Side-chain swaps in a nanobody against a Patescibacteria protein

The target is an FAD/NAD(P)-binding domain-containing protein from the Patescibacteria group.

Target sequence: MLDVAIIGAGAAGLTAALYAKLYQLETICIGDKIGGKLVTAPFIIDYPGIKGISGKDFISTLNAQLTELGVSVMENSVATIAVKEGASTSFTLTTTDQQTYEARAVLLCTGNPNKQSNSRTTRLAKQLNLADKQGLLIINENFMTSRPGIFAAGDCLIYPFSLEQLTTTVASAVQATAYIFEYVKGKHAPIMWGKAAIPRLFVERKSYVIPSGAAEGTCSTDS

Starting nanobody, numbered sequentially along the chain like the target: QVQLQESGGGLVQAGGSLRLTCALSERTISKYVMGWFRQPPGKEREFVASLTGSVGIEHYTDSVKGRFTISRDNAENTLYLQMNSLKTEDTAVYYCAANRVLAGYRLERYDYWGQGTQVTVSS

Predicted starting complex, target first:
Amino acid sequence: MLDVAIIGAGAAGLTAALYAKLYQLETICIGDKIGGKLVTAPFIIDYPGIKGISGKDFISTLNAQLTELGVSVMENSVATIAVKEGASTSFTLTTTDQQTYEARAVLLCTGNPNKQSNSRTTRLAKQLNLADKQGLLIINENFMTSRPGIFAAGDCLIYPFSLEQLTTTVASAVQATAYIFEYVKGKHAPIMWGKAAIPRLFVERKSYVIPSGAAEGTCSTDS
Amino acid sequence: QVQLQESGGGLVQAGGSLRLTCALSERTISKYVMGWFRQPPGKEREFVASLTGSVGIEHYTDSVKGRFTISRDNAENTLYLQMNSLKTEDTAVYYCAANRVLAGYRLERYDYWGQGTQVTVSS
Repeated sequence: MLDVAIIGAGAAGLTAALYAKLYQLETICIGDKIGGKLVTAPFIIDYPGIKGISGKDFISTLNAQLTELGVSVMENSVATIAVKEGASTSFTLTTTDQQTYEARAVLLCTGNPNKQSNSRTTRLAKQLNLADKQGLLIINENFMTSRPGIFAAGDCLIYPFSLEQLTTTVASAVQATAYIFEYVKGKHAPIMWGKAAIPRLFVERKSYVIPSGAAEGTCSTDS
Repeated sequence: QVQLQESGGGLVQAGGSLRLTCALSERTISKYVMGWFRQPPGKEREFVASLTGSVGIEHYTDSVKGRFTISRDNAENTLYLQMNSLKTEDTAVYYCAANRVLAGYRLERYDYWGQGTQVTVSS
């Protein structure tokens, strides 16, 4: 049983996967395309703290962070999400190639439907009977949809929670993941200040330099 | 279970080119994160390049950037490594690797490995 299954592997989904791992949640991220539409952005100048970066290089760096932390990110398509009622609600996700995953919570990071009836957001919203406005998902202050245990982040959200900007996409993913932690664990998410939440993942910090796309981390495990 | 088989290795003069090929036993190469690794004589296996996702996000170790190109052909179920401007330090056994989830440059994350193909670059 996973703590959370994240649907979508664009900026929102990958950010949520990173934070879910930092929170030590049992997690999988499943998306049709790793990097989502951000991989086509030729040059990003409006992400504070980064002077300029291509969308492809942004995703490459994020993939390196996820790889270093051992996060499960898979390129696949989720066909159905079945609600399992019981002592506590859970969800069964089935991929188009018939693999199944069970999770206590689901995070939808499926992007803007753009009024397309066949969009991933629209299909899953209909299947789960989620409240929407013109195809964009309605959430409460905890980033939870109208169905308990189903959360949403990124460009699938109703205005003003989505401004279709990389910064708000990343922020909504972090916020939703913190509330998913609260939903699953029954307590507030920990403050993320280095190794406080992940003591075993930061055994050695001497080589905490994020490589730009190709270099392995210099952090070693002693044999 | 996925099986990988490298080919295309051999002897080449410095400045020359080779193209390595990795055949997968299953027609699902697009579902896998693919990587090339190499083991130079007397050294440990090291990362060369990886190809992530259906978009084909490429990663290269610094020493091969601009000289090597990773690619794949989904119809032929085949991974390639085009190696140009070869140097004597590129001499190694080259390995193809695959994983179902994101693995990048971390060799311990790859579940499936080929047998290797020898590349020797003479001066």

All structures and outcomes here are computed, with each swap's effect inferred from a predicted complex rather than measured.

The first variant combines Thr52Ile in CDR2 with Tyr105Trp and Arg109Asp in CDR3. It comes out behind the starting nanobody in the prediction. In that design, Thr52 rests on the target's Ile34 and Tyr105 only grazes a target helix, while Arg109 lies against the target's Gly70 and hydrogen bonds to the Val71 backbone. Aspartate is short and cannot donate that bond, but the variant has no reliable placement, so blame is hard to assign. The starting nanobody remains the template, the best design so far and the basis for the next swaps.

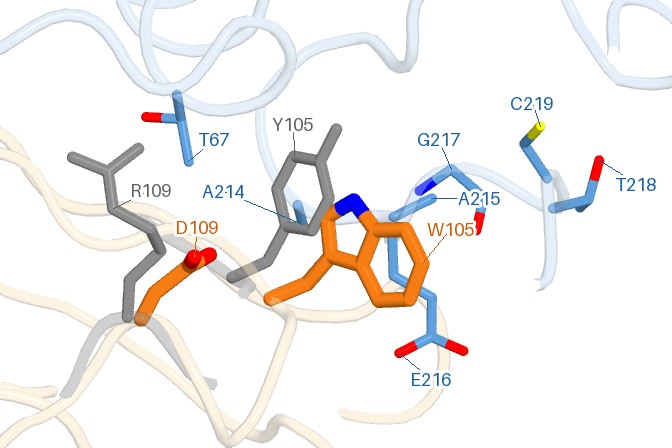
Tyr105Trp and Arg109Asp overlaid on the template's pose near the target's Thr67 and Ala214 to Cys219, with old side chains gray, new ones orange and target residues blue. The close-ups each come from a single predicted structure, whose polar contacts are dashed; the text follows the consensus of the predictions, so the two can differ.

With Arg100Gly alone, in CDR3, the modelled interaction gets weaker. Arg100 lies along the target's Met74, hydrogen bonds to the backbone of Glu75 and forms a salt bridge with Asp97. Glycine has no side chain to do any of this, which probably explains why no dependable pose emerges. The arginine stays.

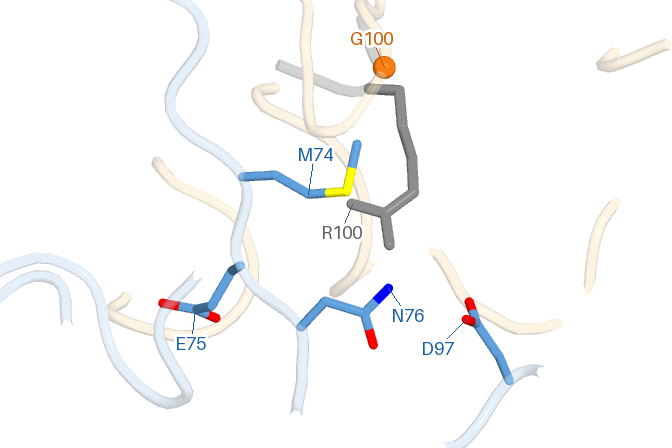
Arg100Gly overlaid on the template's pose beside the target's Met74, Glu75 and Asp97.

Ala103Thr, also in CDR3, falls behind in the prediction. Ala103 only brushes the target's Thr67, and the variant cannot be placed with confidence. The contacts do not explain this, though a branched side chain may crowd the site or alter the loop. The template keeps alanine.

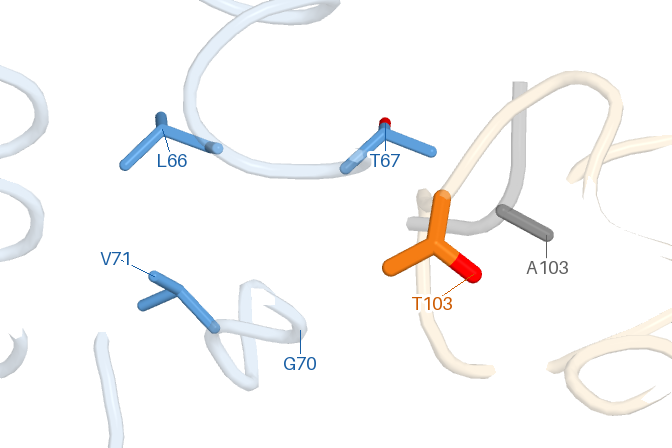
Ala103Thr overlaid on the template's pose near the target's Leu66, Thr67 and Val71.

The next variant carries Ser54Ala and Ile57Lys in CDR2 and Gly104His in CDR3. Its modelled interaction is weaker, and it is set aside. Ser54 hydrogen bonds to the target's Glu75 through both backbone and side chain, and alanine lacks the hydroxyl. Ile57 skims a patch that includes the target's Val39 and Lys56, where another positive charge could be unwelcome, and Gly104 sits loosely by the target's Thr67. With the pose uncertain, any of the swaps could be responsible.

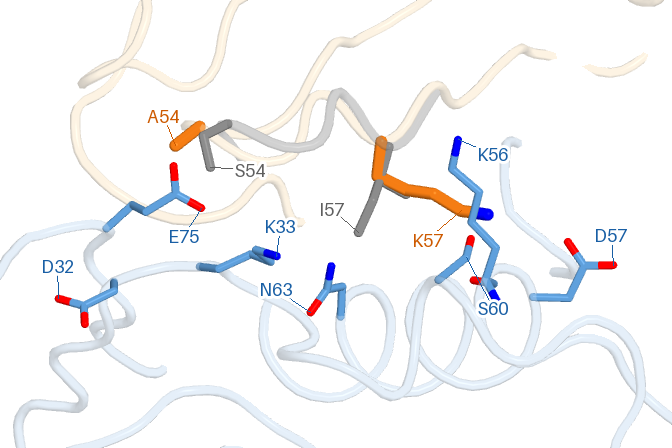
Ile57Lys and Ser54Ala overlaid on the template's pose near the target's Lys33, Lys56, Ser60 and Glu75.

Lys31His in CDR1, together with His59Gln in CDR2 and Tyr105Val in CDR3, leaves the prediction about level. Binder positions 31 and 105 make only glancing contact before and after. His59 leans on the target's Ser60 and hydrogen bonds to it, whereas glutamine hardly reaches it. That bond therefore looks dispensable, unless the other swaps make up for it. The template is unchanged.

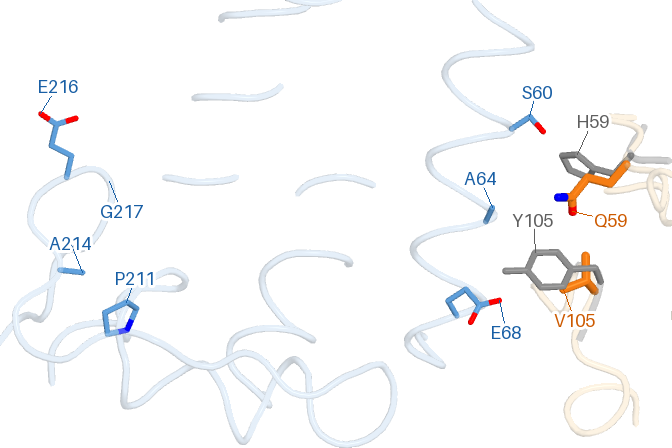
Tyr105Val and His59Gln near the target's Ser60, Ala64 and Glu68.

Gly53Pro and Val55Leu in CDR2, combined with Tyr105Arg, come out ahead in the prediction. Where Gly53 just grazes the target's Glu75, proline presses against both Glu75 and Ile34, and its ring may also stiffen the loop. Leu55 keeps valine's contacts with the target's Lys33 and Val39, and the binder's Leu102 picks up the target's Thr67. Arg105 lands near the target's Lys206, a pairing of like charges that is unlikely to help. The added packing is a plausible source of the gain, and all three swaps enter the template.

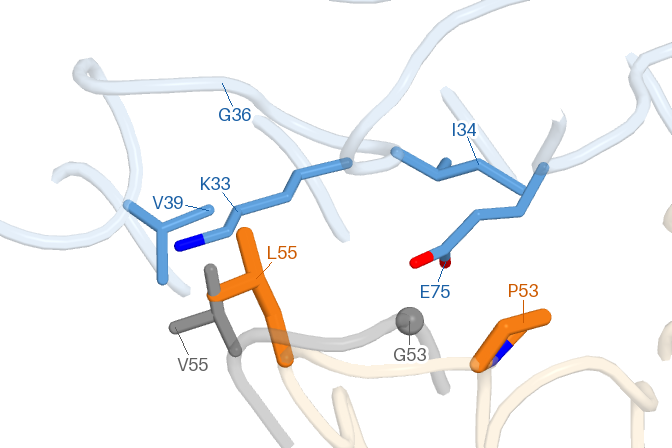
Val55Leu and Gly53Pro against the target's Lys33, Ile34, Val39 and Glu75.

Leu55Phe, on its own, makes the modelled interaction stronger. The ring retains leucine's contacts with the target's Lys33 and Val39 and extends to Ile34 and Gly36. Glycine leaves the target's backbone exposed, so a broad, flat side chain seems well suited to covering this loop. Phe55 is carried forward.

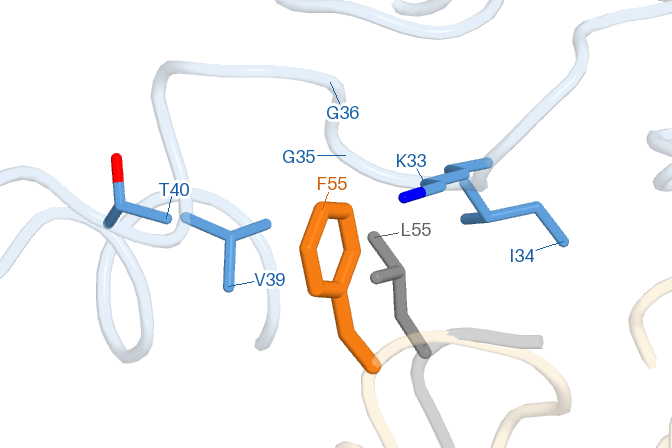
Leu55Phe beside the target's Lys33, Ile34, Gly36 and Val39.

A variant with Phe55Tyr, Gly104Leu and the CDR3 swap Arg106Asn moves ahead in the prediction. Tyrosine covers the same patch as phenylalanine and adds a hydrogen bond to the backbone of the target's Gly36. Leu104 settles onto Asn63, Ala64 and Thr67 of the target helix, which glycine scarcely reaches. Asn106 keeps arginine's hydrogen bond to the target's Thr67 backbone but gives up the one to Glu68. The new contacts at 55 and 104 may outweigh that loss, though neither is tested separately. This becomes the template.

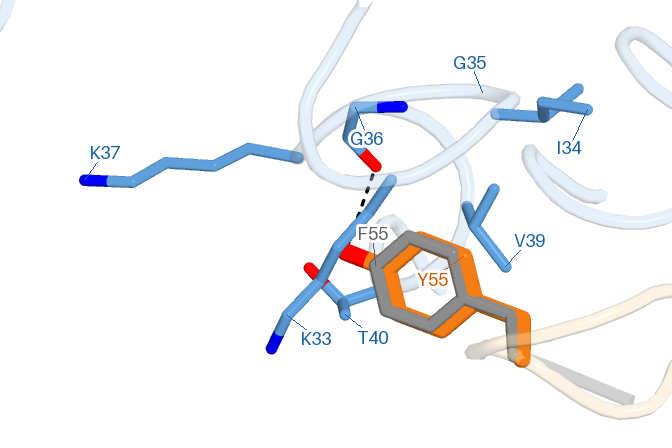
Phe55Tyr along the target's loop from Lys33 to Gly36 and the neighbouring Val39.

Pairing Tyr55Lys with Asn106Val makes the modelled interaction much weaker, leaving no trustworthy pose. Lysine replaces the ring lying across the target's Lys33, Ile34, Gly36 and Val39 with a flexible chain, and brings a positive charge toward Lys33. Valine's side chain cannot reproduce asparagine's hydrogen bond to the target's Thr67 backbone. Losing the ring looks like the larger cost, but both changes could matter, and neither is kept.

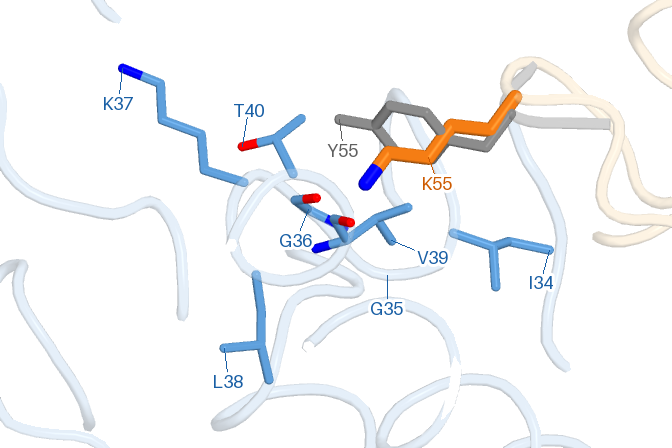
Tyr55Lys overlaid on the template's pose near the target's Ile34, Gly36, Lys37 and Val39.

With His59Glu and Asn106His, the design comes out ahead in the prediction. Glu59 gives up the hydrogen bond to the target's Ser60 and finds no lasting partner, again suggesting that this bond is optional. His106 trades asparagine's hydrogen bond for packing against the target's Thr67 and Glu68. The binder's Arg109 now bonds to the Thr67 backbone, while its Leu102 loses touch with that residue. This rearrangement around the end of the helix may account for the gain, and both swaps join the template.

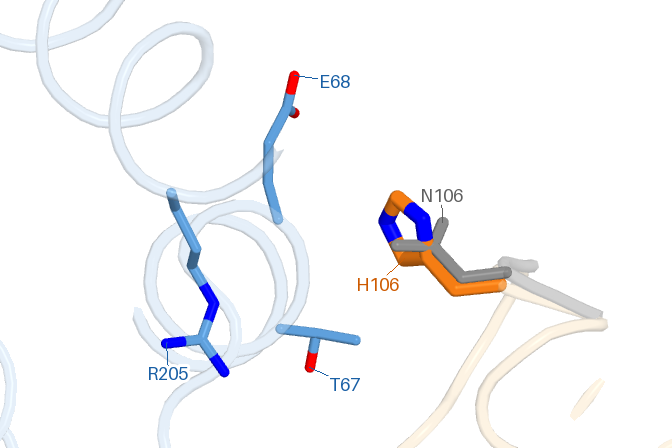
Asn106His near the target's Thr67, Glu68 and Arg205.

Ile57Asp plus Leu104Gln lands far behind in the prediction. Asp57 leaves isoleucine's spot on the target's Val39 and Lys56 and hydrogen bonds to Ser60 and Asn63. Gln104 keeps leucine's packing on the target's Asn63 and Thr67 and adds bonds to Thr67 and the Ala64 backbone. Meanwhile, the binder's Tyr55 shifts toward the target's Lys56, losing Lys33 and its whole hold on Gly36. Polar groups must shed water to pair up, and here their new bonds apparently fail to offset the displaced tyrosine. The template retains isoleucine and leucine.

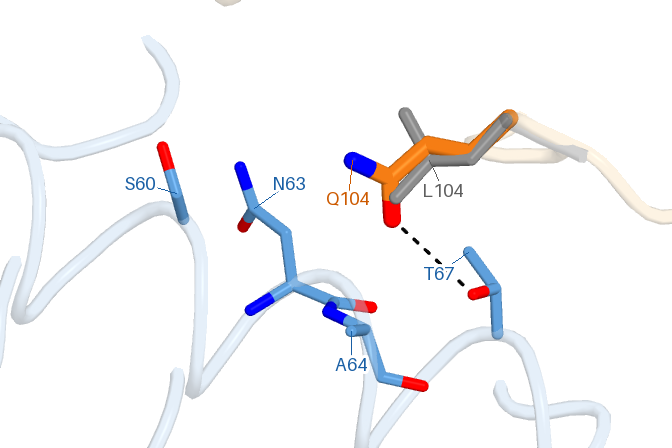
Leu104Gln beside the target's Asn63, Ala64 and Thr67.

The modelled interaction gets far weaker with Pro53Lys and Tyr55Leu, and the binder's position becomes uncertain. Lysine removes the rigid proline resting on the target's Glu75, and any attraction to that acid does not rescue the variant. Leucine gives up the ring and its hydrogen bond to the target's Gly36. Since an earlier template accommodates Leu55, the loss of proline may well contribute to a drop this large. Both swaps are discarded.

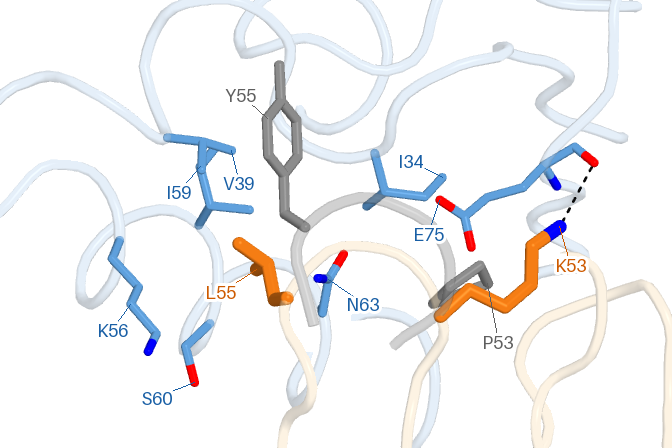
Tyr55Leu and Pro53Lys near the target's Ile34, Val39, Lys56 and Glu75.

Leu102Val with Arg109Tyr trails the template by a wide margin in the prediction. Leu102 nestles among the target's Ile34, Asn63 and Val73, and its backbone hydrogen bonds to that of Val73 in a strand. The shorter valine may underfill this space. Tyrosine, for its part, may be unable to mimic the way Arg109 lies over the target's Thr67 and Gly70 while bonding to the Thr67 backbone. No convincing pose is available to separate these ideas, and the template stands.

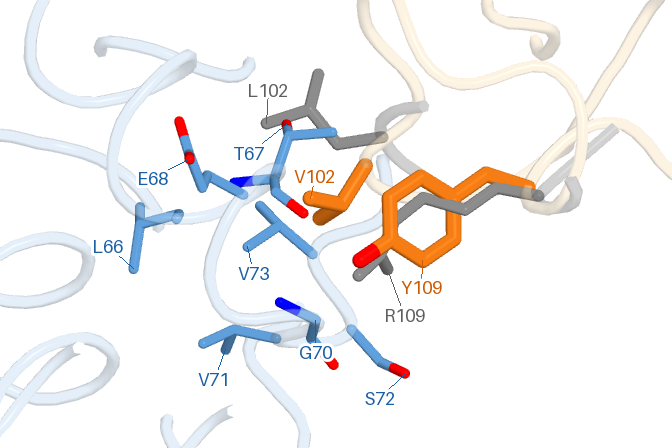
Leu102Val and Arg109Tyr overlaid on the template's pose near the target's Thr67, Gly70 and Val73.

Ser54Tyr and Tyr55His together weaken the modelled interaction. Tyr54 keeps serine's packing on the target's Lys33 and its backbone hydrogen bond to Glu75, but loses the side-chain bond. His55 still bonds to the target's Gly36 backbone and touches Val39, yet no longer covers Lys33, Ile34 or Gly36. The smaller, more polar ring seems to supply only part of what tyrosine offers, although the change at 54 may share the blame. Neither swap is adopted.

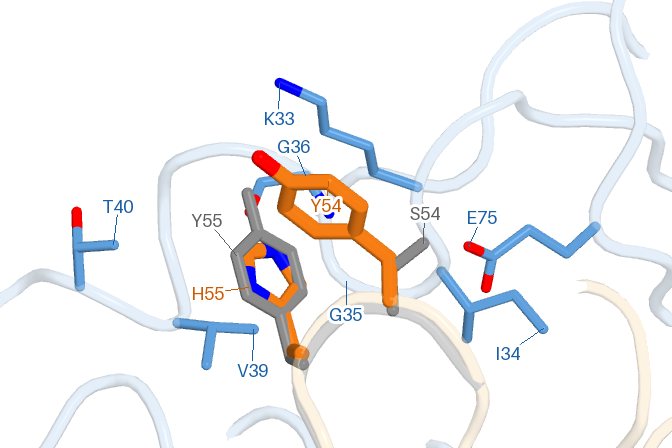
Tyr55His and Ser54Tyr beside the target's Lys33, Gly36, Val39 and Glu75.

A variant combining Thr52Ile, Arg100Tyr and Leu104Trp comes out far behind in the prediction, without a credible pose. Thr52 by now only grazes the target's Asn63, and tryptophan may be too bulky for leucine's place on the target's Asn63 and Thr67. Tyr100 cannot form arginine's salt bridge with the target's Asp97. That loss fits the result for Arg100Gly, though it is not isolated here. The template is kept.

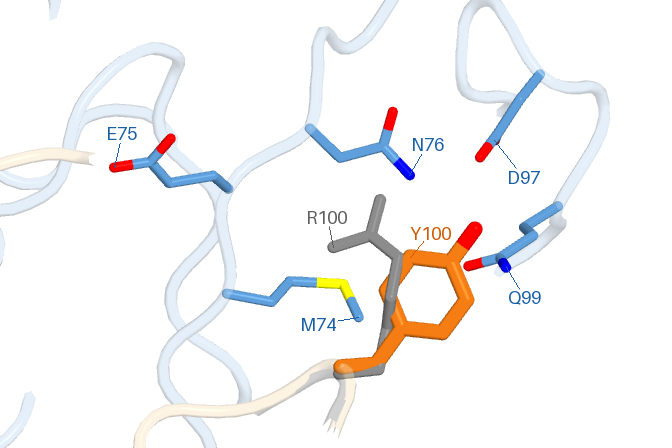
Arg100Tyr overlaid on the template's pose near the target's Met74, Glu75 and Asp97.

The best design overall is the template that emerges from His59Glu and Asn106His. Relative to the start, it carries Gly53Pro, Val55Tyr, His59Glu, Gly104Leu, Tyr105Arg and Arg106His. It comes out far ahead of the starting nanobody in the prediction, with a moderately confident interface.

Final sequence: QVQLQESGGGLVQAGGSLRLTCALSERTISKYVMGWFRQPPGKEREFVASLTPSYGIEEYTDSVKGRFTISRDNAENTLYLQMNSLKTEDTAVYYCAANRVLALRHLERYDYWGQGTQVTVSS

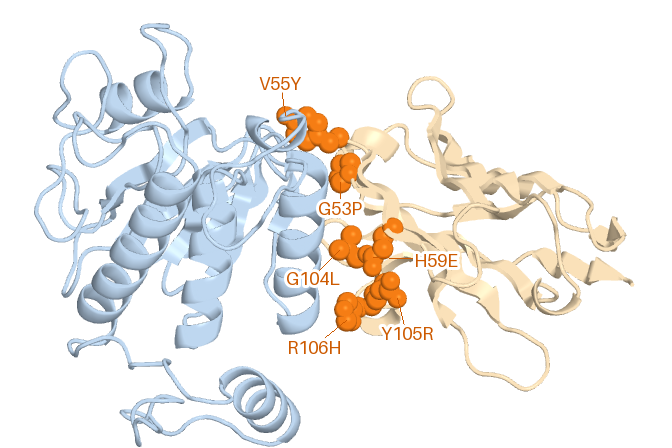
The whole final complex, with the target pale blue, the binder pale orange and side chains that differ from the start as orange spheres.

In CDR2, the predictions favor a large aromatic side chain at binder position 55, spread over the target's Lys33, Ile34, Gly36 and Val39. Phenylalanine beats leucine in a direct comparison, and tyrosine adds a hydrogen bond to the Gly36 backbone. Around it, the favored designs have a rigid Pro53 and a small, hydrogen-bonding Ser54 at the target's Glu75, with a nonpolar Ile57 on the target's Val39 and Lys56.

In CDR3, they favor a long, positive Arg100 reaching the target's Asp97, nonpolar Val101 and Leu102 against the target's Val73, and a small Ala103. Leu104, His106 and Arg109 gather around the target's Thr67, supplying packing and a hydrogen bond to its backbone. Binder positions 31, 59 and 105 appear more forgiving.

The clearest things to avoid are stripping away Arg100 and putting threonine at 103. Evidence from combined swaps also argues against giving up the tyrosine at 55, shortening Leu102, replacing Arg109, or making 57 and 104 polar. In these predictions, extra hydrogen bonds do not make up for disturbing side chains that already fit the surface.